# Tuning a nanobody against the putative nodulation protein NolR

This site on the putative nodulation protein NolR posed a problem of mixed chemistry. Leucines and a valine lay among acidic and basic side chains, while nearby backbone groups offered hydrogen bonds. A binder had to cover nonpolar surface without stranding the polar groups beside it.

Target sequence: MANPVRLKILSIISNEEIRVSELGERLEISQSALSQHLSILREGGLVVTRREAQSIFYSTGHPGVLKLLRSLKDIYAVPMSE

Starting nanobody: QVQLVESGGGLVQAGGSLRLSCAASGFTFSGKNVYWYRQAPGKEREWVAAINEELISSRYADSVKGRFTISRDNAKNTVYLQMNSLKPEDTAVYYCNVKDWTESNLVYDYWGQGTQVTVSA

Nothing was measured experimentally; all structures and binding effects were computational predictions. Numbering ran sequentially along each chain and followed no antibody scheme.

In the starting model, the nanobody's CDR1 loop hydrogen-bonded to target backbone, CDR2 lay against the target helix bearing L66 and R70, and CDR3 covered the area around target V48. Framework residues met target E16, E17, R50 and E52. Each mutant changed one nanobody residue and was compared with the working design, the best sequence up to that point.

## W to Y at position 101

In CDR3, W101 rested against target V47, V48 and T60 through P63. Relative to the working design, tyrosine weakened the predicted association. The mutant could not be placed reliably, but its smaller ring probably covered less of this broad patch.

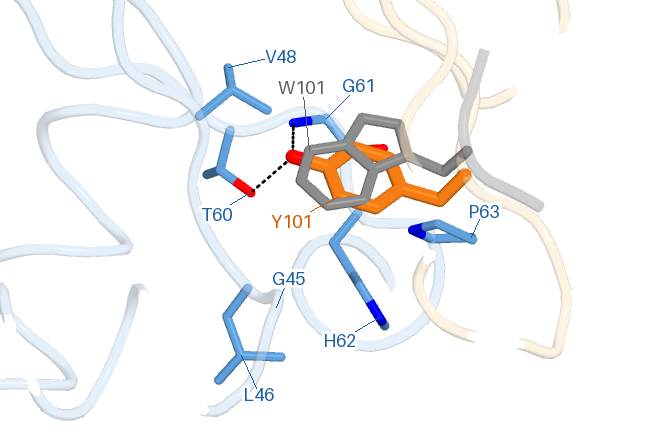
W to Y at position 101, with the old side chain gray, the new one orange, and target residues including V48, T60 and H62 blue. Here and below, any dashes link polar atoms that lie close in one sampled model; the text follows the consensus of the predictions, so the two can differ.

## S to I at position 104

S104 in CDR3 had no lasting contact with the target. The isoleucine mutant was classed as affinity-neutral in the prediction and was not kept. Isoleucine found no partner either, which likely explained the indifference, although the backbone hydrogen bond from binder E54 to target R70 disappeared.

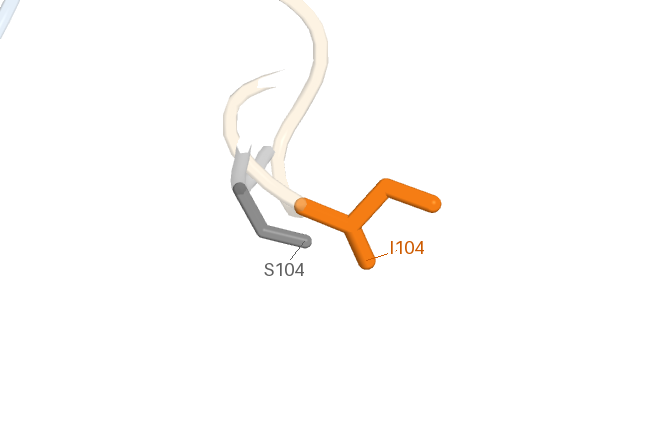
S to I at position 104, with no target residue near enough to draw.

## E to V at position 54

E54 in CDR2 lay against target L66, K67 and R70, its backbone hydrogen-bonded to R70. Valine was a predicted upgrade to binding and entered the working design.

V54 retained the L66 contact and the backbone bond. A compact nonpolar group plausibly suited that leucine better than a carboxylate did. Elsewhere, binder R59 lost both its salt bridge to target E16 and its unfavorable proximity to target R26.

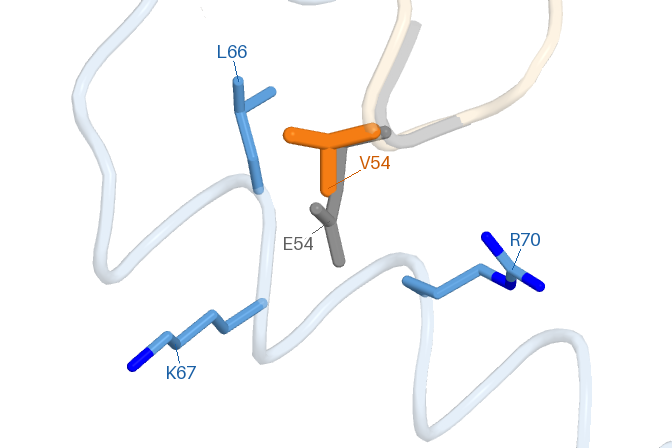
E to V at position 54, beside target L66, K67 and R70.

## V to Y at position 54

Tyrosine replaced the valine that touched target L66 and bonded through its backbone to R70. Predicted binding went down. No dependable arrangement emerged, so crowding of the ring against the helix was only a possible cause.

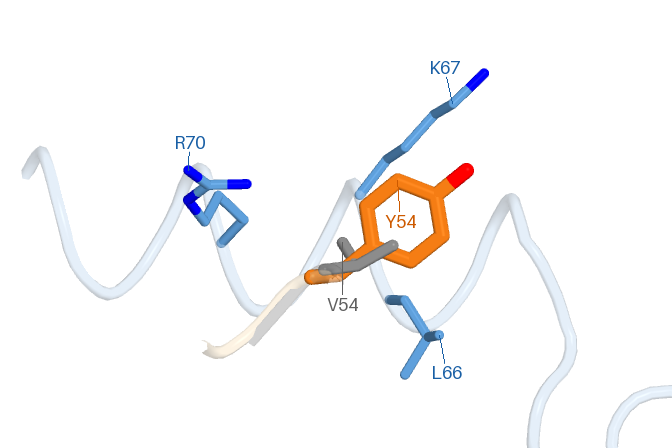
V to Y at position 54, with target L66, K67 and R70.

## I to D at position 56

I56 in CDR2 leaned on target R70. The binder bearing aspartate was predicted to stick better than the working design, and the mutation was carried forward alongside V54. D56 only grazed target R70 and K73. Both were positively charged, so the gain may have come from electrostatic attraction, which needs no tight packing.

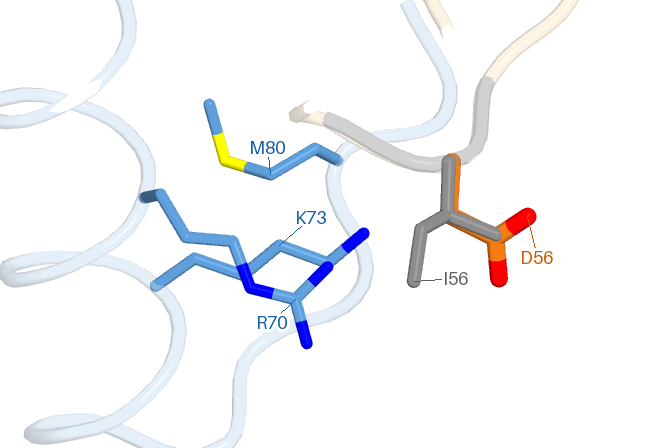
I to D at position 56, near target R70, K73 and M80.

## L to F at position 55

L55 in CDR2 nestled among target L66, L69 and R70, with a backbone hydrogen bond to K73. With phenylalanine there, the hold on the target was expected to weaken greatly. The bound geometry was uncertain; a rigid ring may not have fitted the space that leucine occupied.

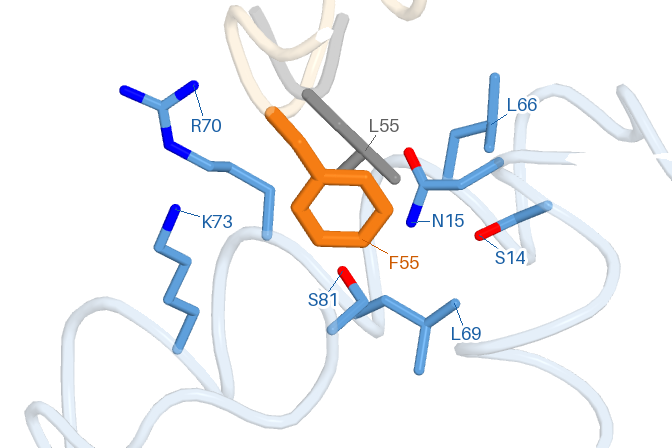
L to F at position 55, among target residues including L66, L69, R70 and K73.

## S to G at position 57

S57 in CDR2 hydrogen-bonded to target N15. Glycine weakened the modelled association relative to the working design. It made no persistent contact, suggesting that the serine hydroxyl had mattered, though a more flexible loop could also have contributed.

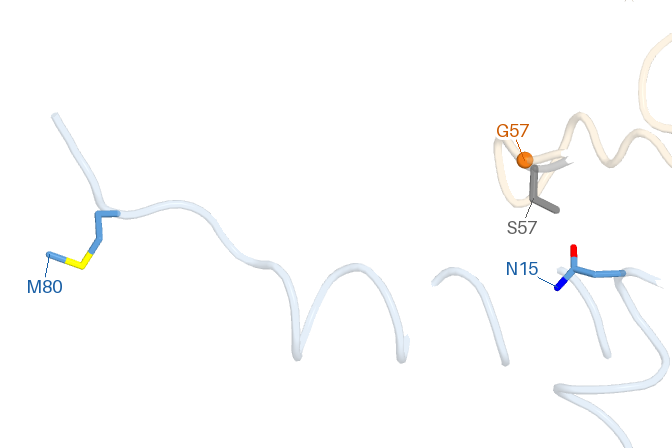
S to G at position 57, with target N15 and M80.

## N to R at position 33

N33 in CDR1 hydrogen-bonded to the backbone of target S14 and T60. The arginine mutant was computed to be strongly affinity-reducing. It yielded no trustworthy complex. A short amide can both donate and accept hydrogen bonds, and the much longer arginine probably could not reproduce that bridge.

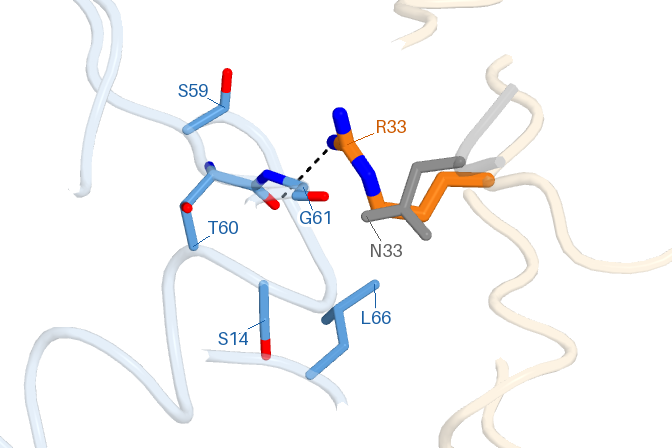
N to R at position 33, with target residues including S14 and T60.

## K to R at position 99

K99 in CDR3 lay against target V48. Arginine preserved the charge but was a downgrade to predicted binding. It formed a salt bridge with target E17 and a hydrogen bond with S59, while approaching the positive target R50. That repulsion and the lost V48 contact may have outweighed the new bonds.

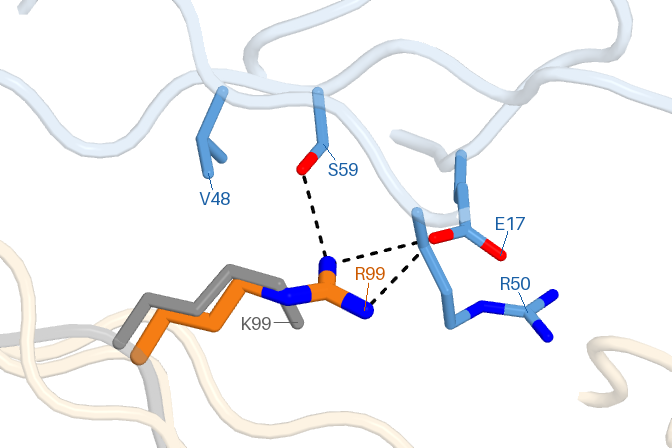
K to R at position 99, with target E17, V48, R50 and S59.

## Y to D at position 35

Y35 in CDR1 rested on target S59 in the working design. With aspartate, computed binding fell sharply. D35 kept no stable contact, so the mutation likely removed useful ring packing and left a charge without a partner.

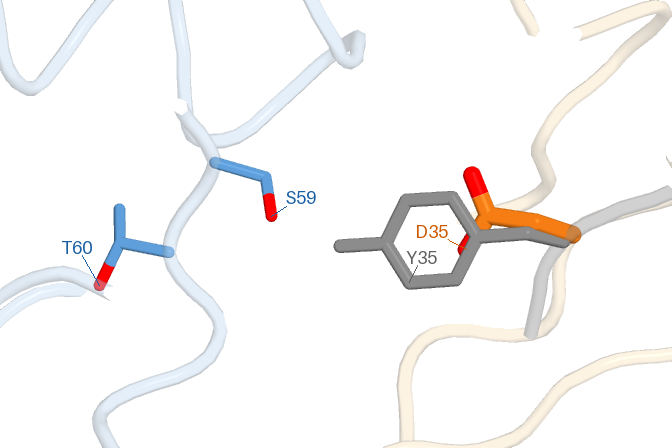
Y to D at position 35, beside target S59 and T60.

## V to I at position 54

V54 now touched both L66 and R70 of the target and kept its backbone bond to R70. The isoleucine mutant was predicted to stick less well than the working design. I54 held the bond and the L66 contact but no longer packed against R70, while binder N52 gained contact with L66. Even one extra carbon apparently shifted the fit.

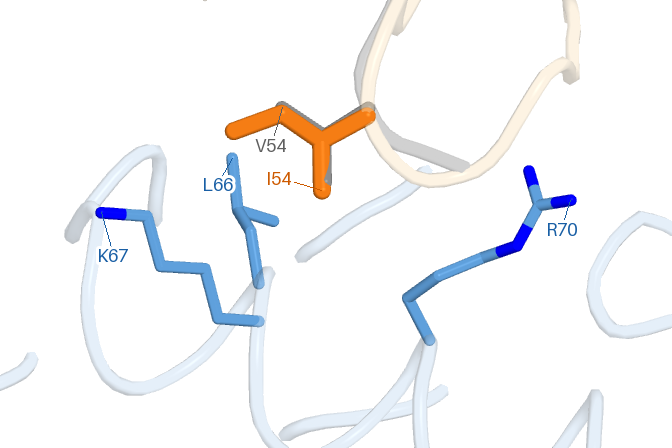
V to I at position 54, next to target L66, K67 and R70.

## N to F at position 33

Binder N33 linked the backbone of target S14 and T60. When phenylalanine took its place, association was expected to weaken severely. The mutant had no well-defined placement. A phenyl ring could not supply the amide's hydrogen bonds and, like arginine, may have been too large.

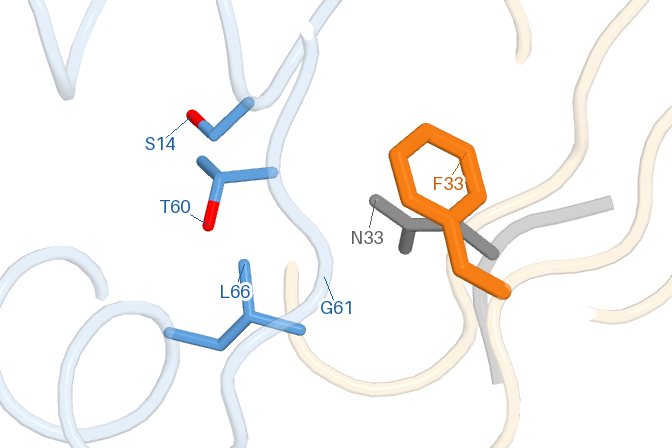
N to F at position 33, with target S14, T60, G61 and L66.

## W to Q at position 101

Besides covering its broad patch, binder W101 now hydrogen-bonded to the backbone of target G45. Glutamine weakened the predicted association.

Q101 touched target V48, G61 and H62 and hydrogen-bonded to T60 and the backbone of G61 and H62. Binder E103 gained contact with target P63 and a salt bridge to K67, and binder N105 bonded to the backbone of target G44. These additions seemingly could not repay the loss of the indole ring.

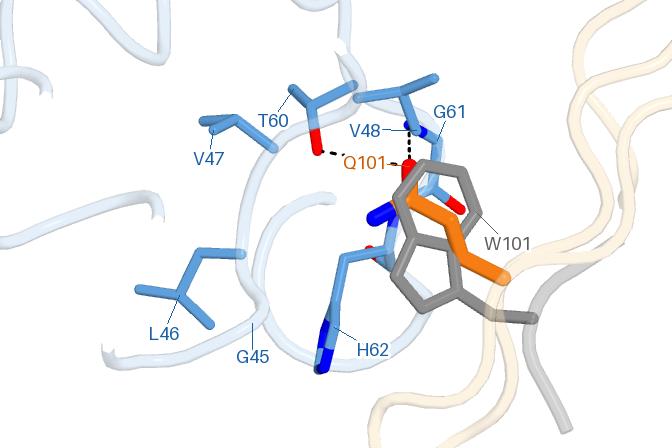
W to Q at position 101, with target residues including V48, T60, G61 and H62.

## V to F at position 54

Phenylalanine replaced the binder valine lying against target L66 and R70. It amounted to a major downgrade in modelled binding. No reliable structure resulted, as with tyrosine, which suggested too little room for an aromatic ring.

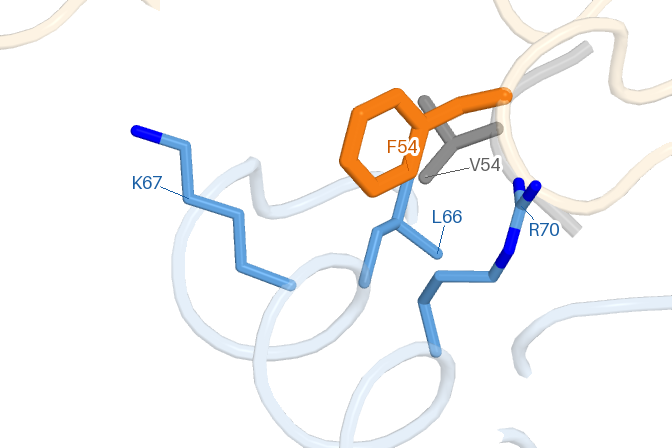
V to F at position 54, alongside target L66, K67 and R70.

## W to M at position 101

Binder W101 spanned target V47, V48 and T60 through P63 and bonded to the G45 backbone. With methionine, predicted binding dropped steeply.

M101 kept most of those neighbors and added target L46, but lost P63 and the G45 bond. Binder E103 and N105 gained the same contacts as in the glutamine mutant. Nonpolar character alone thus seemed a poor substitute for a large, flat ring system.

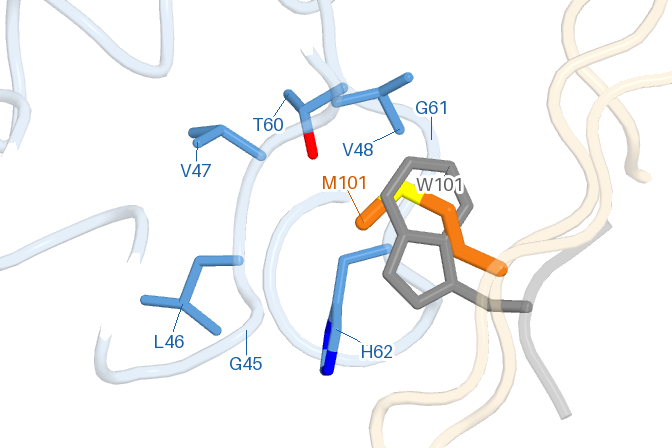
W to M at position 101, with target G45 through V48 and T60 through H62.

## L to I at position 55

Binder L55 contacted target L66, L69 and R70. The mutant bearing its isomer, isoleucine, was predicted to stick far worse than the working design.

I55 kept L69, R70 and the backbone bond to target K73 but lost L66. Binder D56 gained a backbone bond to K73, and binder Y37 lost contact with target R50. Branching nearer the backbone probably spoiled a fit that depended on leucine's shape.

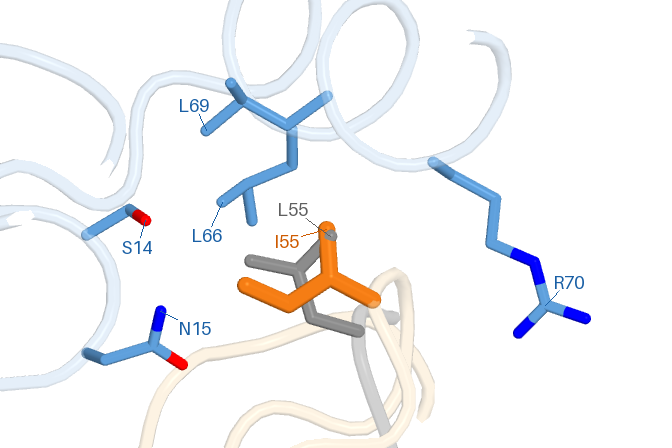
L to I at position 55, with target residues including L66, L69 and R70.

## V to D at position 107

V107 in CDR3 sat against target V48. On mutation to aspartate, binding was expected to weaken markedly. The complex could not be modelled with assurance, but a carboxylate beside V48 would presumably have shed water with little compensation.

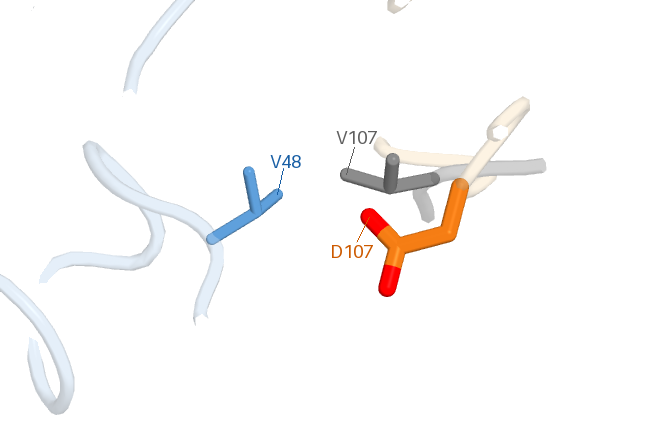
V to D at position 107, beside target V48.

## V to A at position 54

Alanine shortened the binder side chain that met target L66 and R70. Relative to the working design, it greatly weakened the computed association. A54 kept the L66 contact and the backbone bond but lost packing against R70. Since larger residues had also fared worse, the position appeared to have a narrow size tolerance.

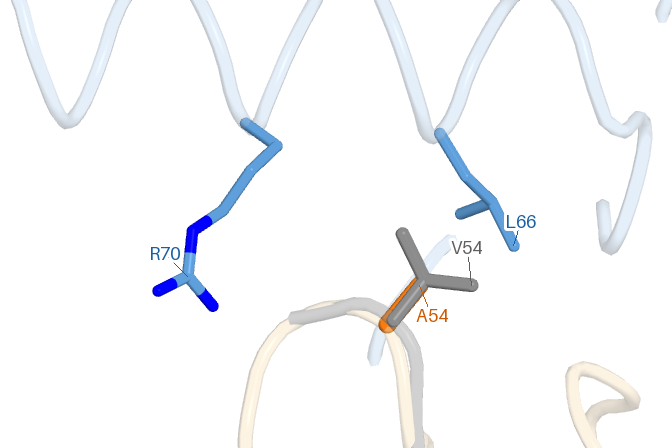
V to A at position 54, with target L66 and R70.

## D to V at position 109

D109 in CDR3 had no consistent target partner. The valine mutant was predicted to be strongly affinity-enhancing and became the working design.

V109 merely brushed target V48, which hardly explained so large a gain. New hydrogen bonds appeared elsewhere, from binder Y35 to the target T60 backbone, binder N52 to target N15, and binder N105 to the target G44 backbone. Removing a charge near the nonpolar patch may have let the whole interface settle.

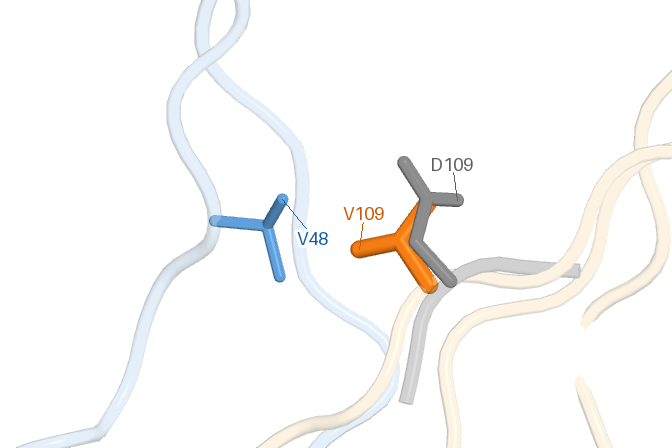
D to V at position 109, near target V48.

## The resulting design

The best design overall combined E to V at position 54, I to D at position 56 and D to V at position 109. Its predicted binding was far better than the starting nanobody's, and its interface was modelled with confidence. In that model, binder D56 formed a salt bridge with target R70.

Final sequence: QVQLVESGGGLVQAGGSLRLSCAASGFTFSGKNVYWYRQAPGKEREWVAAINEVLDSSRYADSVKGRFTISRDNAKNTVYLQMNSLKPEDTAVYYCNVKDWTESNLVYVYWGQGTQVTVSA

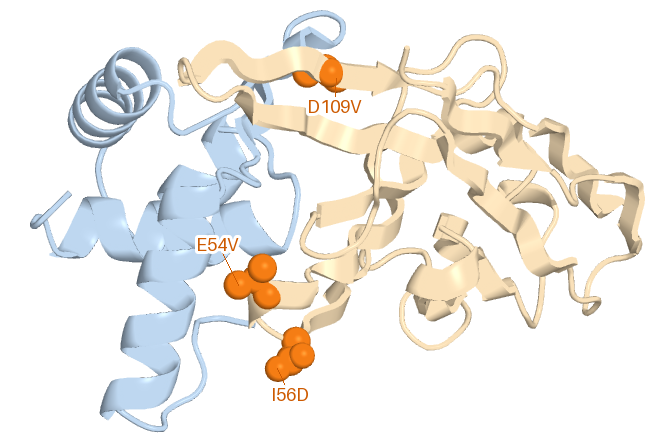
The whole final complex, with the target pale blue, the binder pale orange and the side chains that differ from the start as orange spheres.

## What this target asked of a binder

Around target V48, the predictions favored nonpolar cover from CDR3: tryptophan at 101 and valine at 107 and 109, with lysine preferred to arginine at 99. Along the target helix, they favored closely fitted aliphatic side chains, valine at binder position 54 and leucine at 55, followed by aspartate at 56 near target R70 and K73.

They also favored keeping the binder's polar anchors: N33 bridging target backbone groups, Y35 against target S59 and T60, and S57 bonded to target N15. Framework residues such as Y37 and W47 made contacts too, but were never varied.

The predictions argued against bulky replacements at binder positions 33, 54 and 55, trimming at 54, 57 or 101, and aspartate at 35, 107 or 109. Even isoleucine at 54 or 55 was disfavored, so shape appeared to matter as much as chemical class.